User: The target is Invasion protein B from Rhodobacterales.

Target sequence: MTRRILNFALCMAVALSVPVTAEAWRAWNRHEVLPVSQGVWEVVNEVGSGAQDYWCAIGDFAIRQLRTQATQRIYIWRGVGPAVNRPGNKSVHFSLTPPPGVDTKPTVSLNVKHVGDNRNAMLARNHCTDRLGDRFFPFN

Starting minibinder: DYFDYVFRRLRMDFRYLRALIRNASDDSSREQLKKDLKILFEQFRRLLRKFRRYLREFFRRFFQ

The structures and binding effects discussed here, however plausible, are computed rather than measured.

Binder Y2, in helix 1, rests against target F136, F137 and P138. Should Y2F go into the affinity-maturation round?

Expert: Optional; predicted binding seems unaffected. Without the hydroxyl, the ring lies against target L132 instead, perhaps trading one hydrophobic contact for another. The template, meaning the best design so far, remains the starting sequence.

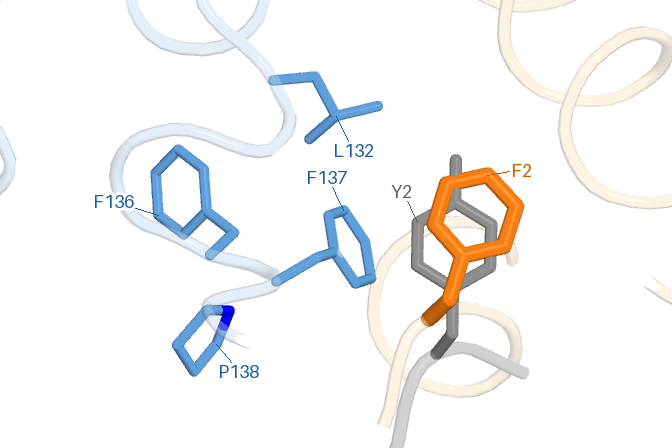
Y2F is shown with the old side chain gray, the new one orange, and target L132, F136, F137 and P138 blue. Only one of the repeated predictions is pictured each time, with dashes for its possible hydrogen bonds; the text follows the consensus of the predictions, so the two can differ.

User: Binder E57, in helix 2, touches target F139. Is it true, as my colleague thinks, that E57L binds more poorly than the template?

Expert: No, predicted binding is comparable. Leucine finds no steady partner, and binder F58 and R61 also stop leaning on target F139, suggesting that this packing contributes little. The template keeps E57.

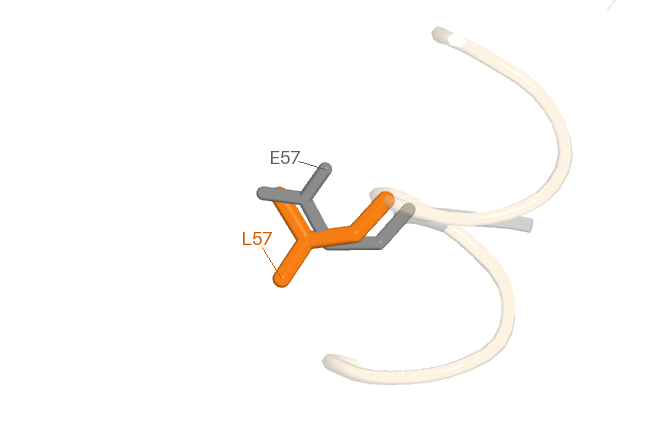
E57L is shown with the old binder laid onto the new pose and no target residue close enough to draw.

User: Binder D36, in helix 2, forms a salt bridge with target R73 and touches L123. Does D36L give better affinity than the template has?

Expert: No, far poorer predicted affinity. The mutant cannot be placed reliably on the target, so its contacts are unknown. Leucine has no charge to pair with target R73, which probably explains the loss.

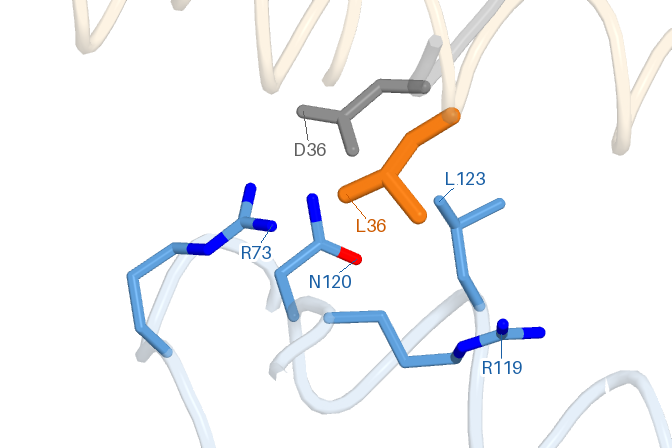
D36L is laid onto the earlier design's pose beside target R73, R119, N120 and L123.

User: One turn away, binder Q32 hydrogen-bonds to target R73 and lies against it and P106. Is Q32E predicted to improve on the template?

Expert: No, it is a predicted step backward, with an uncertain binding position. Glutamate might seem a natural partner for arginine, but the neutral amide may fit better with the binder's acidic D36 already nearby.

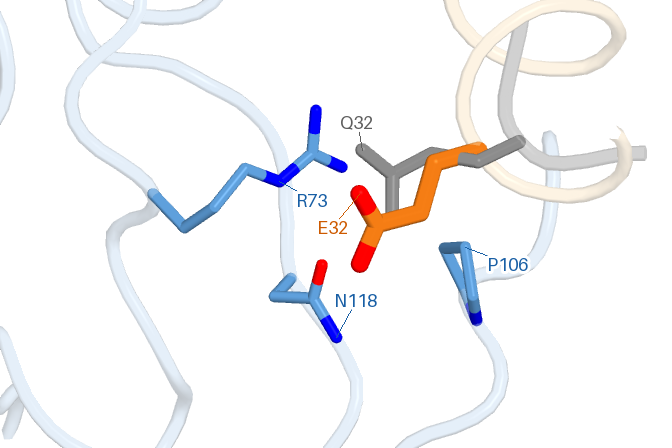
Q32E is shown with target R73, P106 and N118.

User: Binder Q43, in helix 2, hydrogen-bonds to target N126 and the backbone of L123. Say we engineer in Q43F: gain, loss, or no real change?

Expert: A large predicted loss. No dependable arrangement of the complex emerges. Phenylalanine cannot replace the amide's hydrogen bonds, and its ring may also be too bulky here.

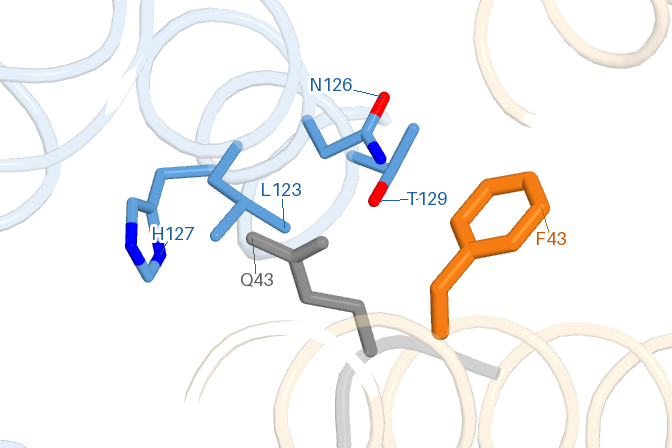
Q43F is laid onto the earlier design's pose beside target L123, N126, H127 and T129.

User: Binder M12, in helix 1, sits against target M122. Should M12V go into the maturation round?

Expert: Optional; computed binding is about the same, so the template stands. Valine still reaches target M122, while binder Q43 adds a hydrogen bond to target H127. Methionine's length appears unnecessary.

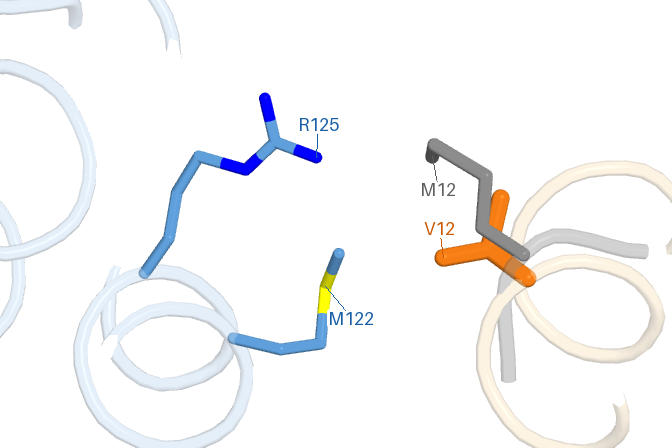
M12V is shown with target M122 and R125.

User: Binder E31, in helix 2, only grazes target K105. My colleague expects E31P to bind more poorly than the template. Is that so?

Expert: Yes, the prediction agrees, and it leaves the mutant's placement unresolved. With so little direct contact to lose, the likelier cause is proline distorting the helix that carries binder Q32 and D36.

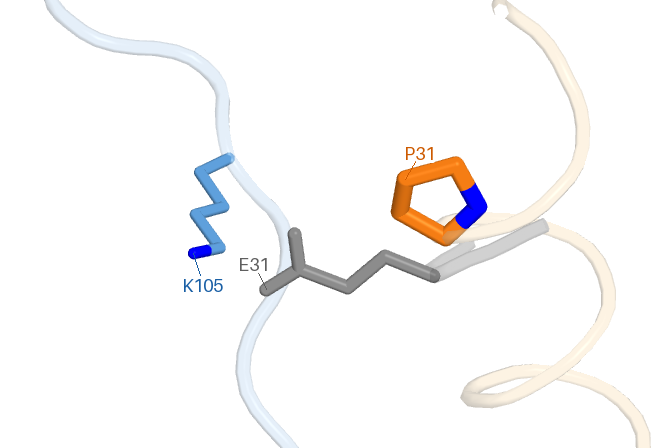
E31P is shown with target K105.

User: Binder R53, late in helix 2, leans on target F137. Does R53W give better affinity?

Expert: No, about equal predicted affinity, so R53 stays. Tryptophan keeps the contact with target F137. Hydrogen bonds appear elsewhere, to target N126 and H127, while some packing against P138 and F139 disappears; these shifts may cancel out.

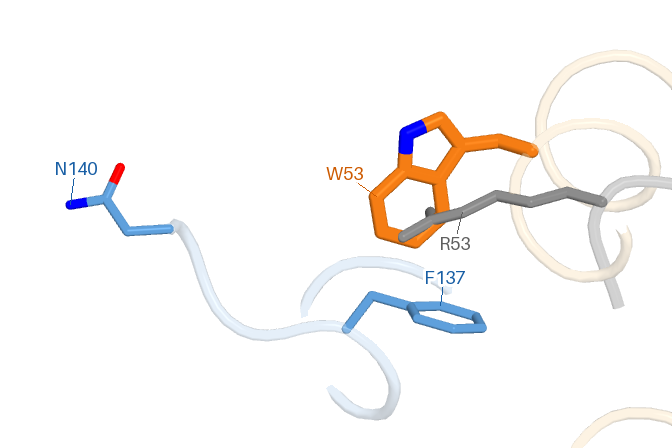
R53W is shown with target F137 and N140.

User: Returning to binder Q43, which bonds to target L123 and N126, is Q43T predicted to be an improvement?

Expert: No, a step backward in the prediction, and how this mutant docks is unclear. Threonine can form hydrogen bonds, but it is probably too short to reach glutamine's partners.

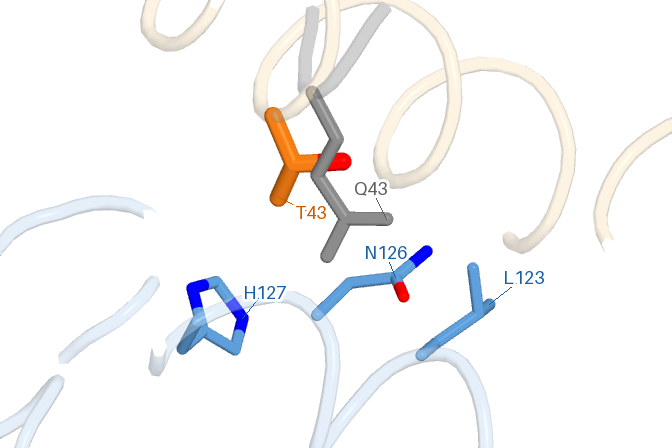
Q43T is shown with target L123, N126 and H127.

User: Binder K38, in helix 2, lies against target V108. Say we make K38M: gain, loss, or no real change?

Expert: No real change in modelled binding, and K38 stays. Methionine also meets target V108, suggesting that this contact uses lysine's hydrocarbon stem more than its charge. Elsewhere, binder R9 loses its hydrogen bond to target N126, and binder Y16 leaves target T71.

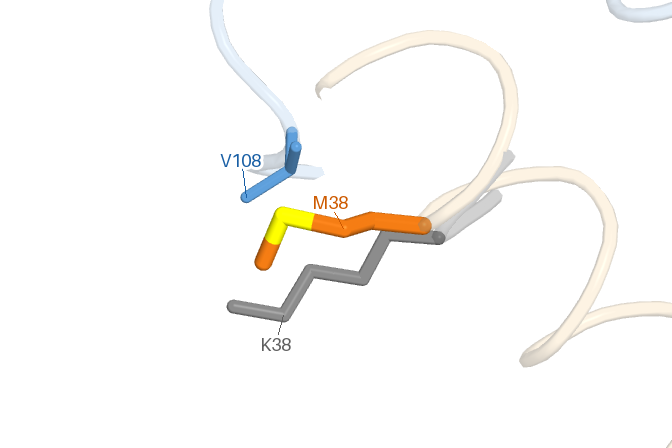
K38M is shown with target V108.

User: Binder D36 pairs with target R73 beside L123. Should D36E go into the maturation round?

Expert: No; it is predicted to undermine binding, and it gives no trustworthy picture of the contacts. The charge is preserved, so the extra methylene presumably puts the carboxylate in a less useful place.

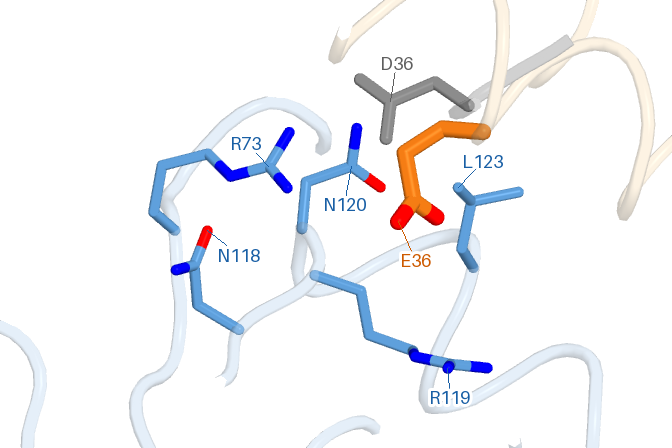
D36E is laid onto the earlier design's pose beside target R73, N118, R119, N120 and L123.

User: Q43V replaces the binder amide that bonds to target L123 and N126. Does it bind more poorly than the template, as my colleague thinks?

Expert: Yes, far more poorly by prediction, with no settled binding position. Valine resembles threonine in shape but lacks its hydroxyl, and it fares worse. Together with Q43F, this suggests that the site needs both polarity and reach.

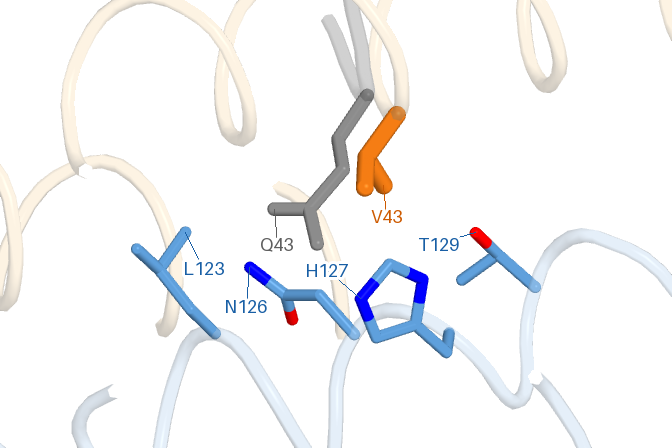
Q43V is shown with target L123, N126, H127 and T129.

User: Binder N23, in helix 1, just brushes target T71. Does N23D give better affinity than the template has?

Expert: No, expected affinity is about equal. Aspartate settles against target T71 and hydrogen-bonds to it, but the cost of drawing a charged group away from water may offset that bond. The substitution is not carried forward.

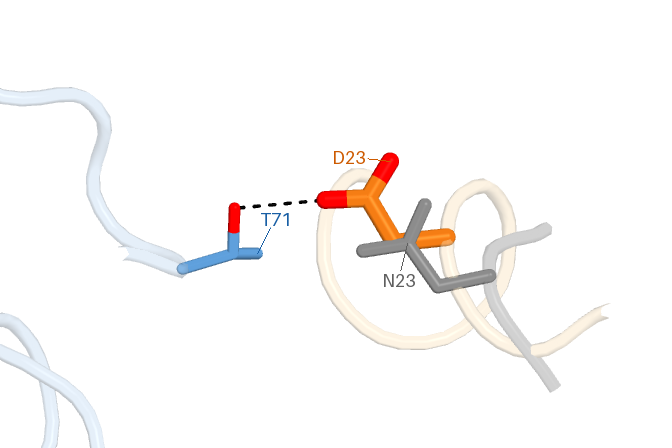
N23D is shown with target T71.

User: D36F puts a ring where the binder's aspartate meets target R73 and L123. Is it predicted to improve on the template?

Expert: No, it is a large predicted step backward, and the complex is poorly defined. As with leucine, a hydrophobic side chain apparently cannot make up for the salt bridge. Glutamate, which keeps the charge, does less harm than either.

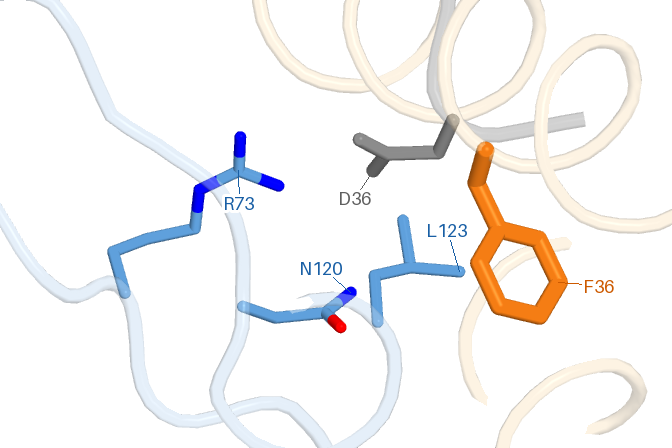
D36F is laid onto the earlier design's pose beside target R73, N120 and L123.

User: Say we engineer in M12Q, where the binder's methionine touches target M122. Gain, loss, or no real change?

Expert: A predicted gain, and this mutant becomes the template. Q12 itself has no steady target contact. Binder Y2 gains a hydrogen bond to the backbone of target T129, and binder V6 touches that residue too. Meanwhile, binder Y5 leaves target L132, and binder R9 leaves target N126 and sits near the like-charged R125. The benefit may come from helix 1 settling differently, though these mixed changes do not clearly explain it.

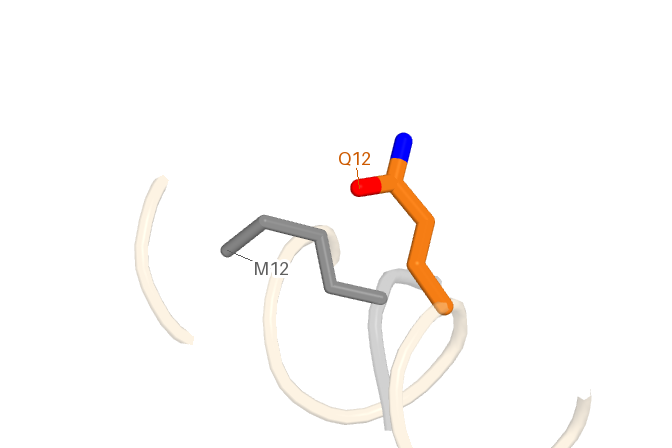
M12Q is shown with the old binder laid onto the new pose and no target residue close enough to draw.

User: In this template, binder Q32 rests against target R73. Should Q32H go into the maturation round?

Expert: No; it seems to weaken predicted binding, so Q32 stays. Histidine touches target P106 instead of R73. Since glutamate also loses ground, a flexible, neutral amide seems to suit this spot.

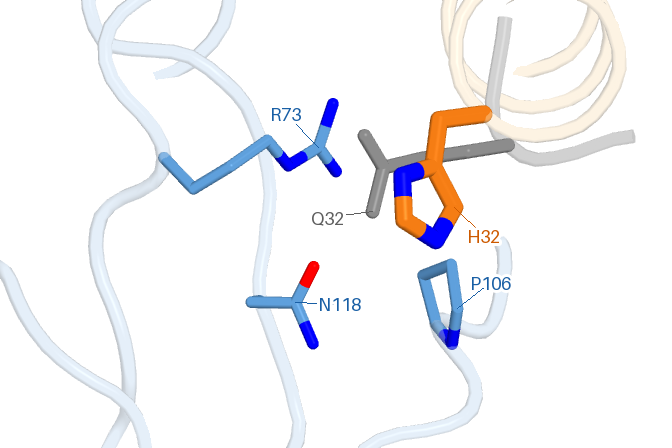
Q32H is shown with target R73, P106 and N118.

User: Binder R9, in helix 1, now lies near target R125. My colleague thinks R9K binds more poorly than the template. What is your view?

Expert: It is predicted to bind more strongly, and R9K joins M12Q in the template. Lysine hydrogen-bonds to target N126 and is no longer close to R125, although binder D36 loses a hydrogen bond to target N120. The charge is unchanged, so placing it better probably accounts for the gain.

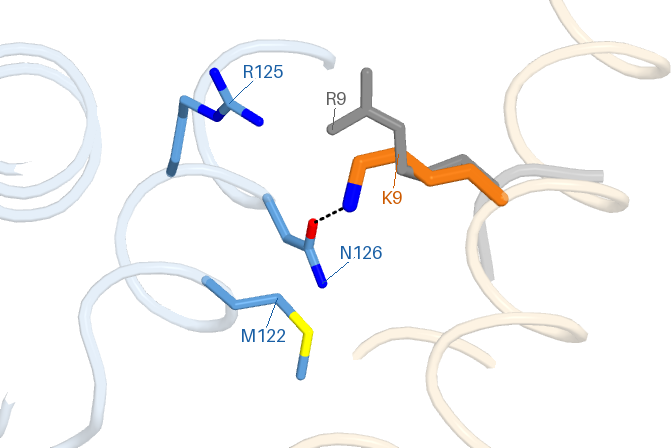
R9K is shown with target M122, R125 and N126.

User: Binder K35, in helix 2, touches target P106 and hydrogen-bonds to its backbone. Does K35T give better affinity than the template has?

Expert: Yes, better predicted affinity, and the substitution is kept. Threonine gives up the hydrogen bond but nestles against target P106 and T107, while binder Y2 loses contact with target F136. A short, neutral side chain may fit this loop better, particularly with the target's positive K105 adjacent.

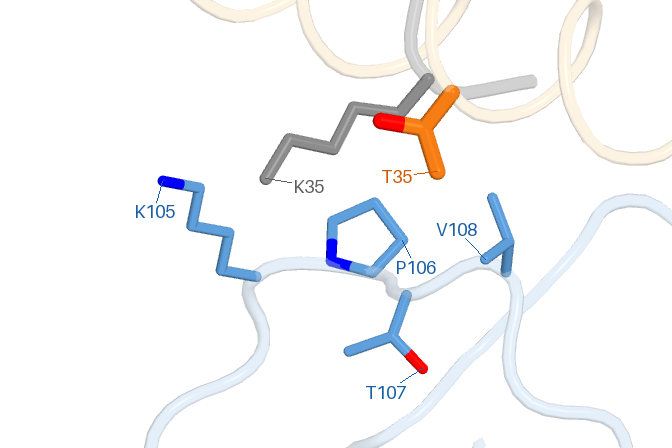
K35T is shown with target K105, P106, T107 and V108.

User: Which design comes out best overall?

Expert: The one carrying R9K, M12Q and K35T. It is predicted to bind far better than the starting design, and its interface is modelled with confidence.

Final sequence: DYFDYVFRKLRQDFRYLRALIRNASDDSSREQLKTDLKILFEQFRRLLRKFRRYLREFFRRFFQ

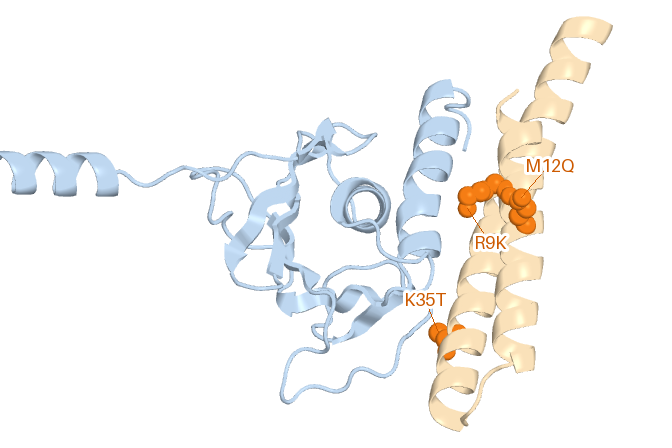
The whole final complex is shown with the target pale blue, the binder pale orange, and the side chains changed by R9K, M12Q and K35T as orange spheres.

User: What does this target want from a binder?

Expert: The predictions favor closely fitted polar side chains on binder helix 2. Position 36 suits a short acid that pairs with target R73, with a neutral glutamine nearby at 32. Position 43 suits an amide long enough to bond to target N126 and the L123 backbone. Around these, binder I39 and L40 cover target L123, and binder D13, Y16 and L17 meet target M122, although no mutant tests those positions.

The predicted gains come from lysine at binder position 9, reaching target N126, glutamine at 12, and a compact threonine at 35 against the target's P106 and T107. The substitutions tried at binder positions 2, 23, 38, 53 and 57 make little difference, even when they add a hydrogen bond or hydrophobic surface.

Above all, the predictions favor keeping hydrophobic residues out of binder positions 36 and 43. They also argue against lengthening the acid at 36, shortening the polar side chain at 43, putting glutamate or histidine at 32, and placing proline in the helix at 31.